Biochemist: The target is large ribosomal subunit protein uL10 from the PVC group.

Target sequence: MRPEKAAIQREIGEVLGKSRYAMLADYRGMKADQMASLRAQLRQAGTRMMVVPNSSLKYAAGAAGWQGLDGMVHGPTALVAGAGDVTAVAKILKAFAAANNIPVVRGGMMEGRVLTPEDIEALAVIEPREVLLAKLAGVLAGPMSGLVSVLKQTMSGIVCVLGAIEQKKKGQ

Starting binder: SRRRRERKLRKMRRMILLITREGMIFLDDGEYDTFERIWDSDEDEWSDDEVDDYFDALLSIMKSLEERDGIDFGIDDILND

A model of the two together, with the target as the first chain:
Amino acid sequence: MRPEKAAIQREIGEVLGKSRYAMLADYRGMKADQMASLRAQLRQAGTRMMVVPNSSLKYAAGAAGWQGLDGMVHGPTALVAGAGDVTAVAKILKAFAAANNIPVVRGGMMEGRVLTPEDIEALAVIEPREVLLAKLAGVLAGPMSGLVSVLKQTMSGIVCVLGAIEQKKKGQ
Amino acid sequence: SRRRRERKLRKMRRMILLITREGMIFLDDGEYDTFERIWDSDEDEWSDDEVDDYFDALLSIMKSLEERDGIDFGIDDILND
Repeated sequence: MRPEKAAIQREIGEVLGKSRYAMLADYRGMKADQMASLRAQLRQAGTRMMVVPNSSLKYAAGAAGWQGLDGMVHGPTALVAGAGDVTAVAKILKAFAAANNIPVVRGGMMEGRVLTPEDIEALAVIEPREVLLAKLAGVLAGPMSGLVSVLKQTMSGIVCVLGAIEQKKKGQ
Repeated sequence: SRRRRERKLRKMRRMILLITREGMIFLDDGEYDTFERIWDSDEDEWSDDEVDDYFDALLSIMKSLEERDGIDFGIDDILND
């Protein structure tokens, strides 16, 4: 194997070996300043974005146990992988795509499970684990019907949402 | 000669690495297809004509990226090495 191929494949393998999630996206049409901006936002979320040749991505993903990504590797493909907060990453990708129409997320994997683009969209609206645990504690003390409504509310106002659940319980 | 081929291959490996790390996002469809074909090919199976053709293709891509996209690869340094 050529040294430059081995270096790129090793780098991909190291990134995937440290990662809990990986997403693949189409970057066609993205300008240099857009890519730099997106990479900076993702790095703040503990996530690396890489543009690499597809055969090397498939090889390294297969070797690292990420072969579920193979069906998503075609044409211009960017790898987005890390071990940070996957919901933060999904939000960054959604917000960036809403502003620029790129990148287009094709799917991913998290902890051995294949993620569809719809799964990644759902991650973008999911509340942080702390908020979900607090809401579960509130639901266990009150009616189950409130959990679905609270889970669909945004991450902002978490304290207000927790307070509303507590007030509802006490007022009964 | 084997020495001349090996020097050219060494330059090509450096060119390929630089394009991969800094240039892939900028490649047009033709450049992308050409680069992926070179990347996927087996260096051990290249004829001397293929080495020359691929070298020229990589250089053309790098020059286009410098002229079109403003990337400074230091092409003269690579060629003179």

Structural biologist: All structures and binding effects here are inferred by computation rather than observed.

Biochemist: The first candidate is W39K. What does that tryptophan do?

Structural biologist: From the binder's second helix, it rests against the target's E4, K5, I8 and P53, hydrogen-bonds to S55 and S56, and makes backbone hydrogen bonds with R2 and K5. With lysine, the design ranks far worse and has no reliable predicted placement. A thin, charged chain probably cannot replace a broad ring, especially beside the target's positive R2 and K5.

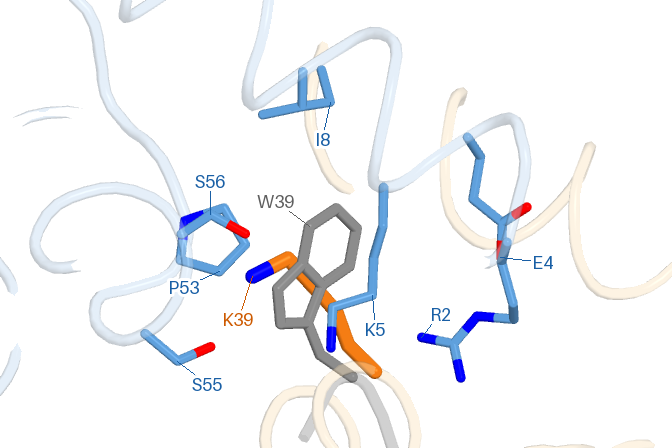
W39K overlaid on the starting pose near target K5, I8 and P53, with the old side chain gray, the new one orange and target residues blue. The close-ups each come from a single predicted structure, whose polar contacts are dashed; some don't hold up in repeat predictions, and the text doesn't count them.

Biochemist: What about the opposite charge, W39E, together with M24F?

Structural biologist: Besides the tryptophan, this replaces a first-helix methionine touching the target's V52 and P53. Predicted affinity is much lower, and the binding mode becomes uncertain. I cannot separate the mutations, but losing the ring at 39 is a plausible cause.

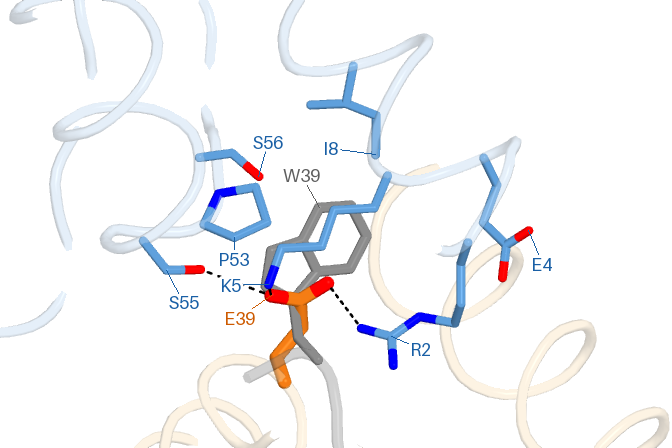
W39E with target K5, I8, P53 and S56.

Biochemist: And D40S, next door?

Structural biologist: The binder's D40 hydrogen-bonds to the target's S55. Serine is predicted to be very harmful, leaving no dependable pose. It can hydrogen-bond too, so the carboxylate's reach or charge may be what matters.

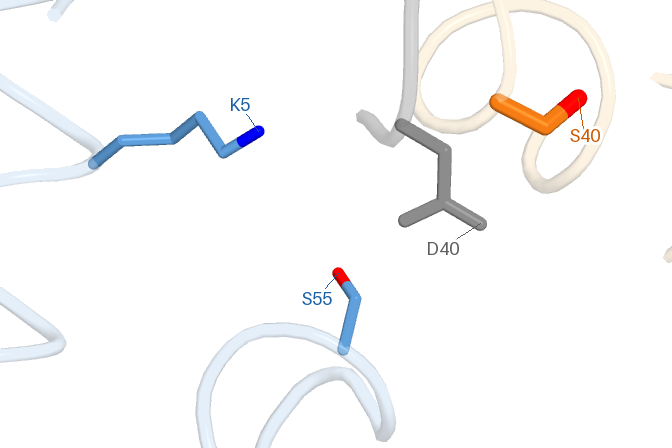
D40S overlaid on the starting pose, with target K5 and S55.

Biochemist: How does R21H fare in the first helix?

Structural biologist: The arginine lies against the target's I8 and forms a salt bridge with E11. The candidate ranks about the same. Histidine keeps the I8 contact and hydrogen-bonds to E11, which apparently substitutes for the charge pair. The starting design remains the current lead.

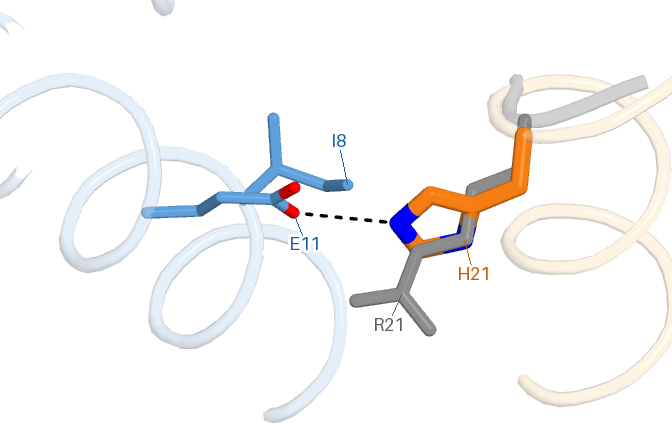
R21H with target I8 and E11.

Biochemist: What does Y32H do?

Structural biologist: This second-helix tyrosine covers the target's G75 and P76 and hydrogen-bonds to N54 and the G75 backbone. The swap is predicted to be harmless, though no gain, and is not kept. Histidine retains only the G75 contact, while the binder's E36 settles against N54, perhaps compensating.

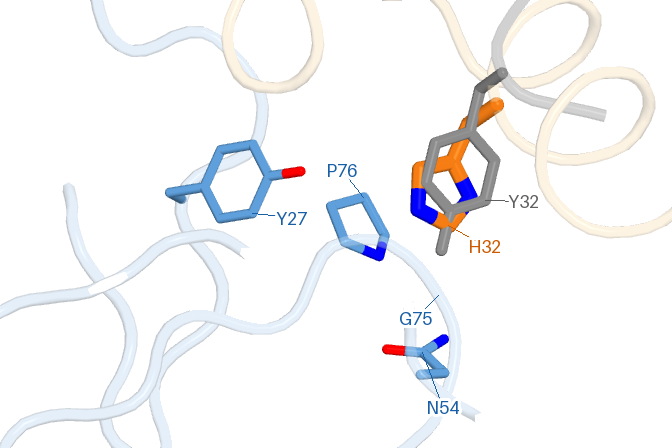
Y32H with target N54, G75 and P76.

Biochemist: Suppose it is Y32S, combined with R13M?

Structural biologist: That also replaces a first-helix arginine leaning on the target's E4. The modelled interface deteriorates sharply, and no clear arrangement emerges. Serine may be too small to cover G75, or the arginine's charge may be missed; this pair cannot tell us which.

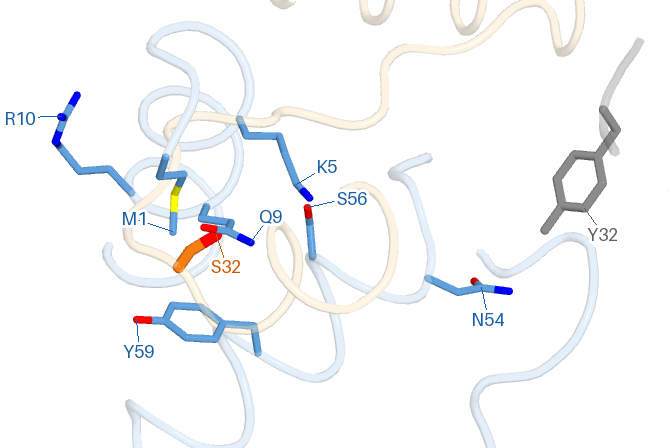
Y32S overlaid on the starting pose, with target residues including K5, N54 and S56.

Biochemist: Next comes D40L with S41H.

Structural biologist: The aspartate bonds to the target's S55, and the binder's S41, in the following loop, has a backbone hydrogen bond with R2. This is expected to be a much weaker binder, with no trustworthy pose. Leucine's side chain cannot hydrogen-bond, which fits the D40S result, although histidine may contribute.

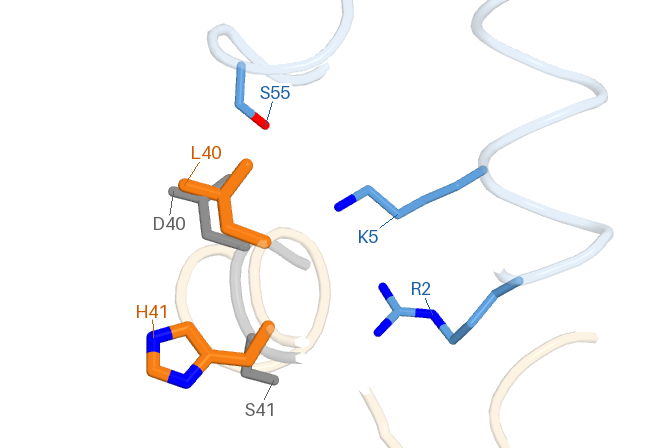
D40L and S41H overlaid on the starting pose, with target R2, K5 and S55.

Biochemist: What happens with R13T alone?

Structural biologist: It removes the arginine that contacts the target's E4. The design ranks worse, less drastically than the previous candidate, and its placement is uncertain. A long, positive side chain probably suits that acidic neighbor better than a short, neutral one.

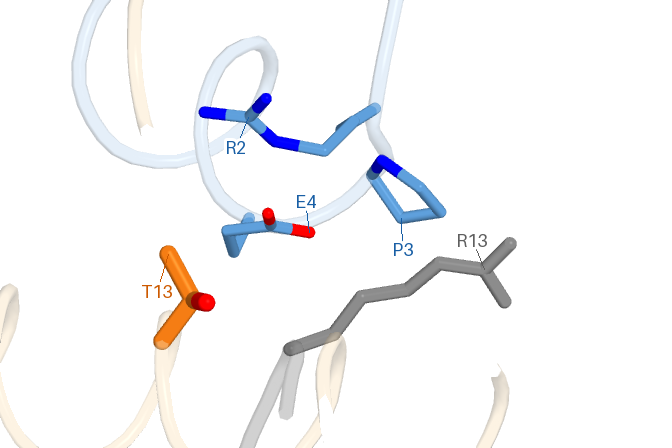
R13T overlaid on the starting pose, with target R2, P3 and E4.

Biochemist: And I16R with E36Q?

Structural biologist: Both are marginal: the binder's I16 just grazes the target's E4, and E36 only brushes N54. Predicted affinity is far lower, and the complex has no convincing geometry. Such faint contacts do not explain the drop, and neither mutation can be singled out.

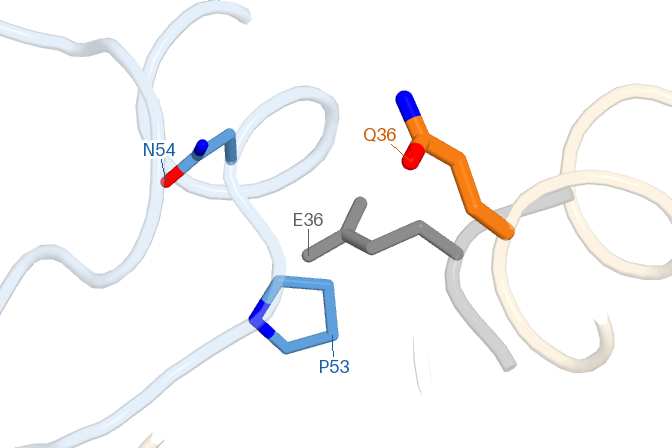
E36Q overlaid on the starting pose, with target P53 and N54.

Biochemist: How about E36K by itself?

Structural biologist: That reverses the charge at the same light contact with the target's N54. It ranks far worse, again without a credible pose. The contacts give no explanation, but the binder's negative charge may matter here, possibly for its own fold.

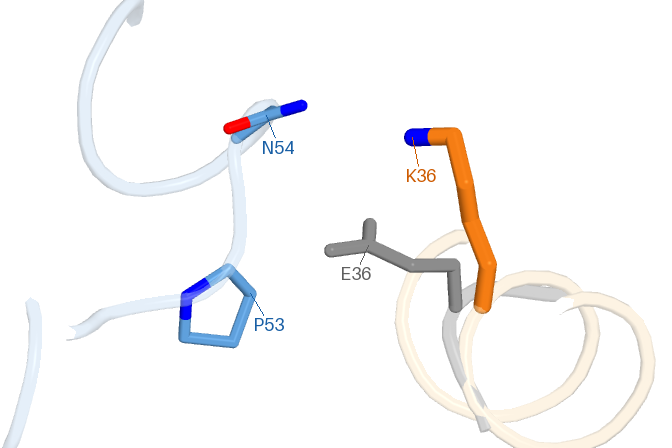
E36K overlaid on the starting pose, with target P53 and N54.

Biochemist: Back at position 39, what does W39Y give?

Structural biologist: It replaces the tryptophan spanning the target's E4, K5, I8 and P53 and bonding to S55 and S56. The modelled interface improves greatly, and this becomes the current lead. Tyrosine keeps the backbone bonds with R2 and K5, sits against K5, I8, P53 and S56, and hydrogen-bonds to S56, giving up E4 and S55. I infer that the site favors an aromatic ring with a polar group, and that the smaller ring fits more comfortably.

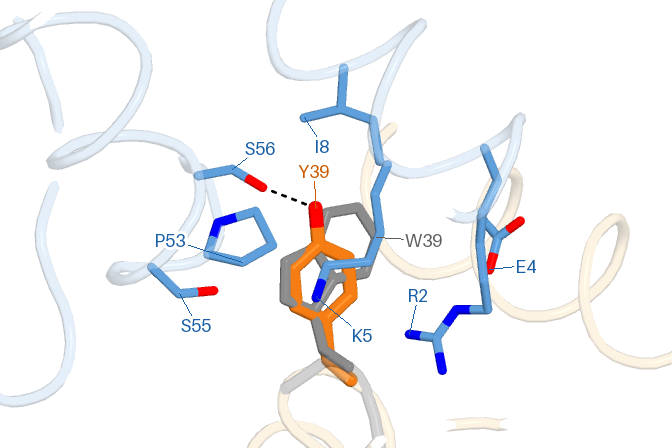
W39Y with target K5, I8, P53, S55 and S56.

Biochemist: With that tyrosine in place, what about D40H?

Structural biologist: The aspartate still hydrogen-bonds to the target's S55. Against the current lead, histidine is predicted to be severely harmful, and the binder's position is unresolved. As with serine, polarity alone seems insufficient without the compact, negative carboxylate.

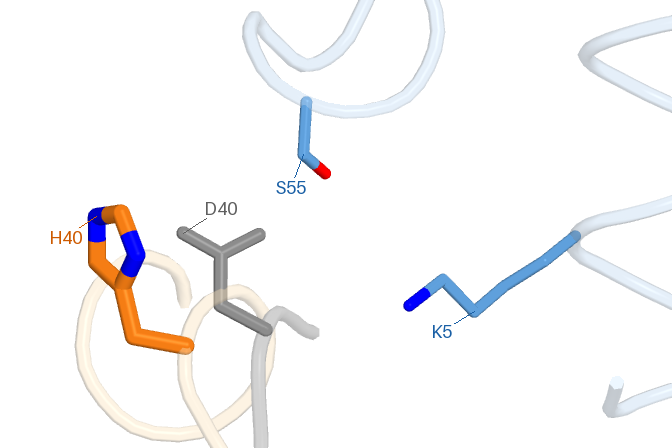
D40H overlaid on the lead's pose, with target K5 and S55.

Biochemist: How do R21L and E36R fare together?

Structural biologist: The binder's R21 pairs with the target's E11, while E36 skims N54. We expect a far weaker binder. Neither new residue holds a lasting target contact, and the binder's Y32 loses its N54 hydrogen bond and its packing against G75. Leucine offers E11 no polar partner, unlike histidine, and arginine repeats the charge reversal of E36K, so either could be responsible.

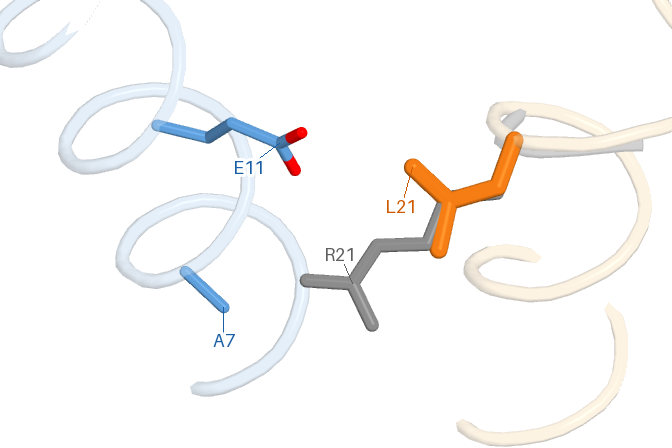
R21L with target A7 and E11.

Biochemist: And D40P with E43L?

Structural biologist: Alongside the aspartate bonded to S55, this changes a loop glutamate that touches the target's R2 but lies near the similarly charged E4. The candidate ranks much worse, with no well-defined pose. Proline removes the carboxylate and may distort the helix, though leucine's share is unknown.

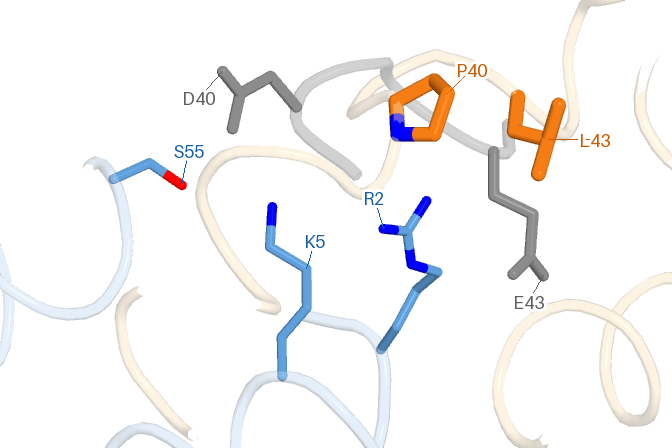
D40P and E43L overlaid on the lead's pose, with target R2, K5 and S55.

Biochemist: What does L17Y change?

Structural biologist: This first-helix leucine nestles against the target's E4 and I8. Predicted affinity is essentially unchanged, so the current lead stays. Tyrosine makes the same contacts, suggesting room for either bulky side chain. Elsewhere, the binder's E43 is no longer close to E4, but its R21 nears the target's R48, perhaps trading one repulsion for another.

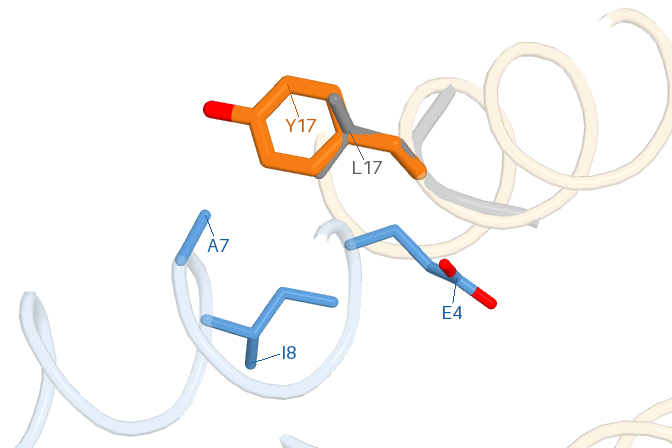
L17Y with target E4, A7 and I8.

Biochemist: What about I25E with E43D?

Structural biologist: In the first helix, I25 contacts the target's Y27, M35 and V51, while the binder's E43 sits by R2 and E4. This candidate ranks better and becomes the current lead. E25 lets go of Y27, keeps M35 and V51, and gains a salt bridge with the target's R39. The shorter D43 still touches R2 without crowding E4's charge. The binder's R13 loses contact with P3, and its Y39 with I8. Better charge matching probably outweighs those losses, but neither mutation can take the credit alone.

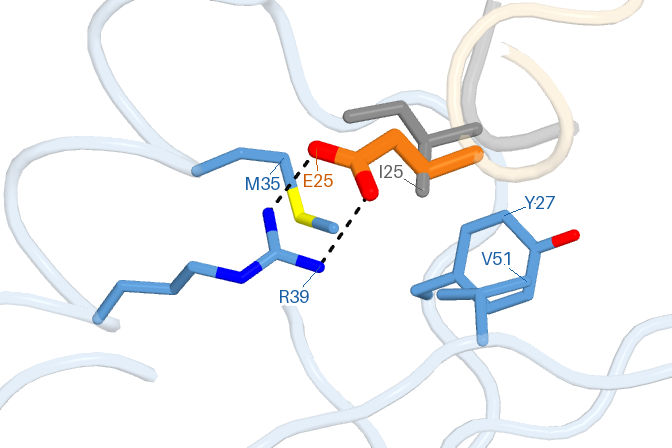
I25E with target Y27, M35, R39 and V51.

Biochemist: Which design is best overall?

Structural biologist: That one, carrying I25E, W39Y and E43D. It ranks far better than the start, and its interface is confidently predicted.

Final binder: SRRRRERKLRKMRRMILLITREGMEFLDDGEYDTFERIYDSDDDEWSDDEVDDYFDALLSIMKSLEERDGIDFGIDDILND

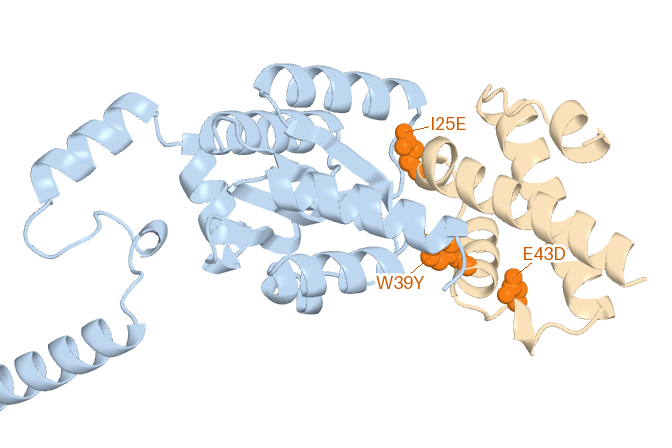
The final complex, with the target pale blue, the binder pale orange and side chains that differ from the start as orange spheres.

Biochemist: So what does this target want from a binder?

Structural biologist: The predictions favor an aromatic residue at binder position 39, tyrosine over tryptophan, against the target's K5, P53 and S56, followed by aspartate at 40 bonding to S55. Along the first helix, they favor arginine at 13 near E4, leucine or tyrosine at 17 against I8, and arginine or histidine at 21 for E11. The binder's T20, M24 and F26 add packing around the target's I8, P53 and A32, though none is varied alone. Tyrosine or histidine serves at 32, over G75, and glutamate at 25 with aspartate at 43 is favored as a pair, facing the target's R39 and R2. The predictions argue against putting a charged chain at 39, replacing D40, shortening R13 to threonine, or making position 36 positive, however slight its contact looks.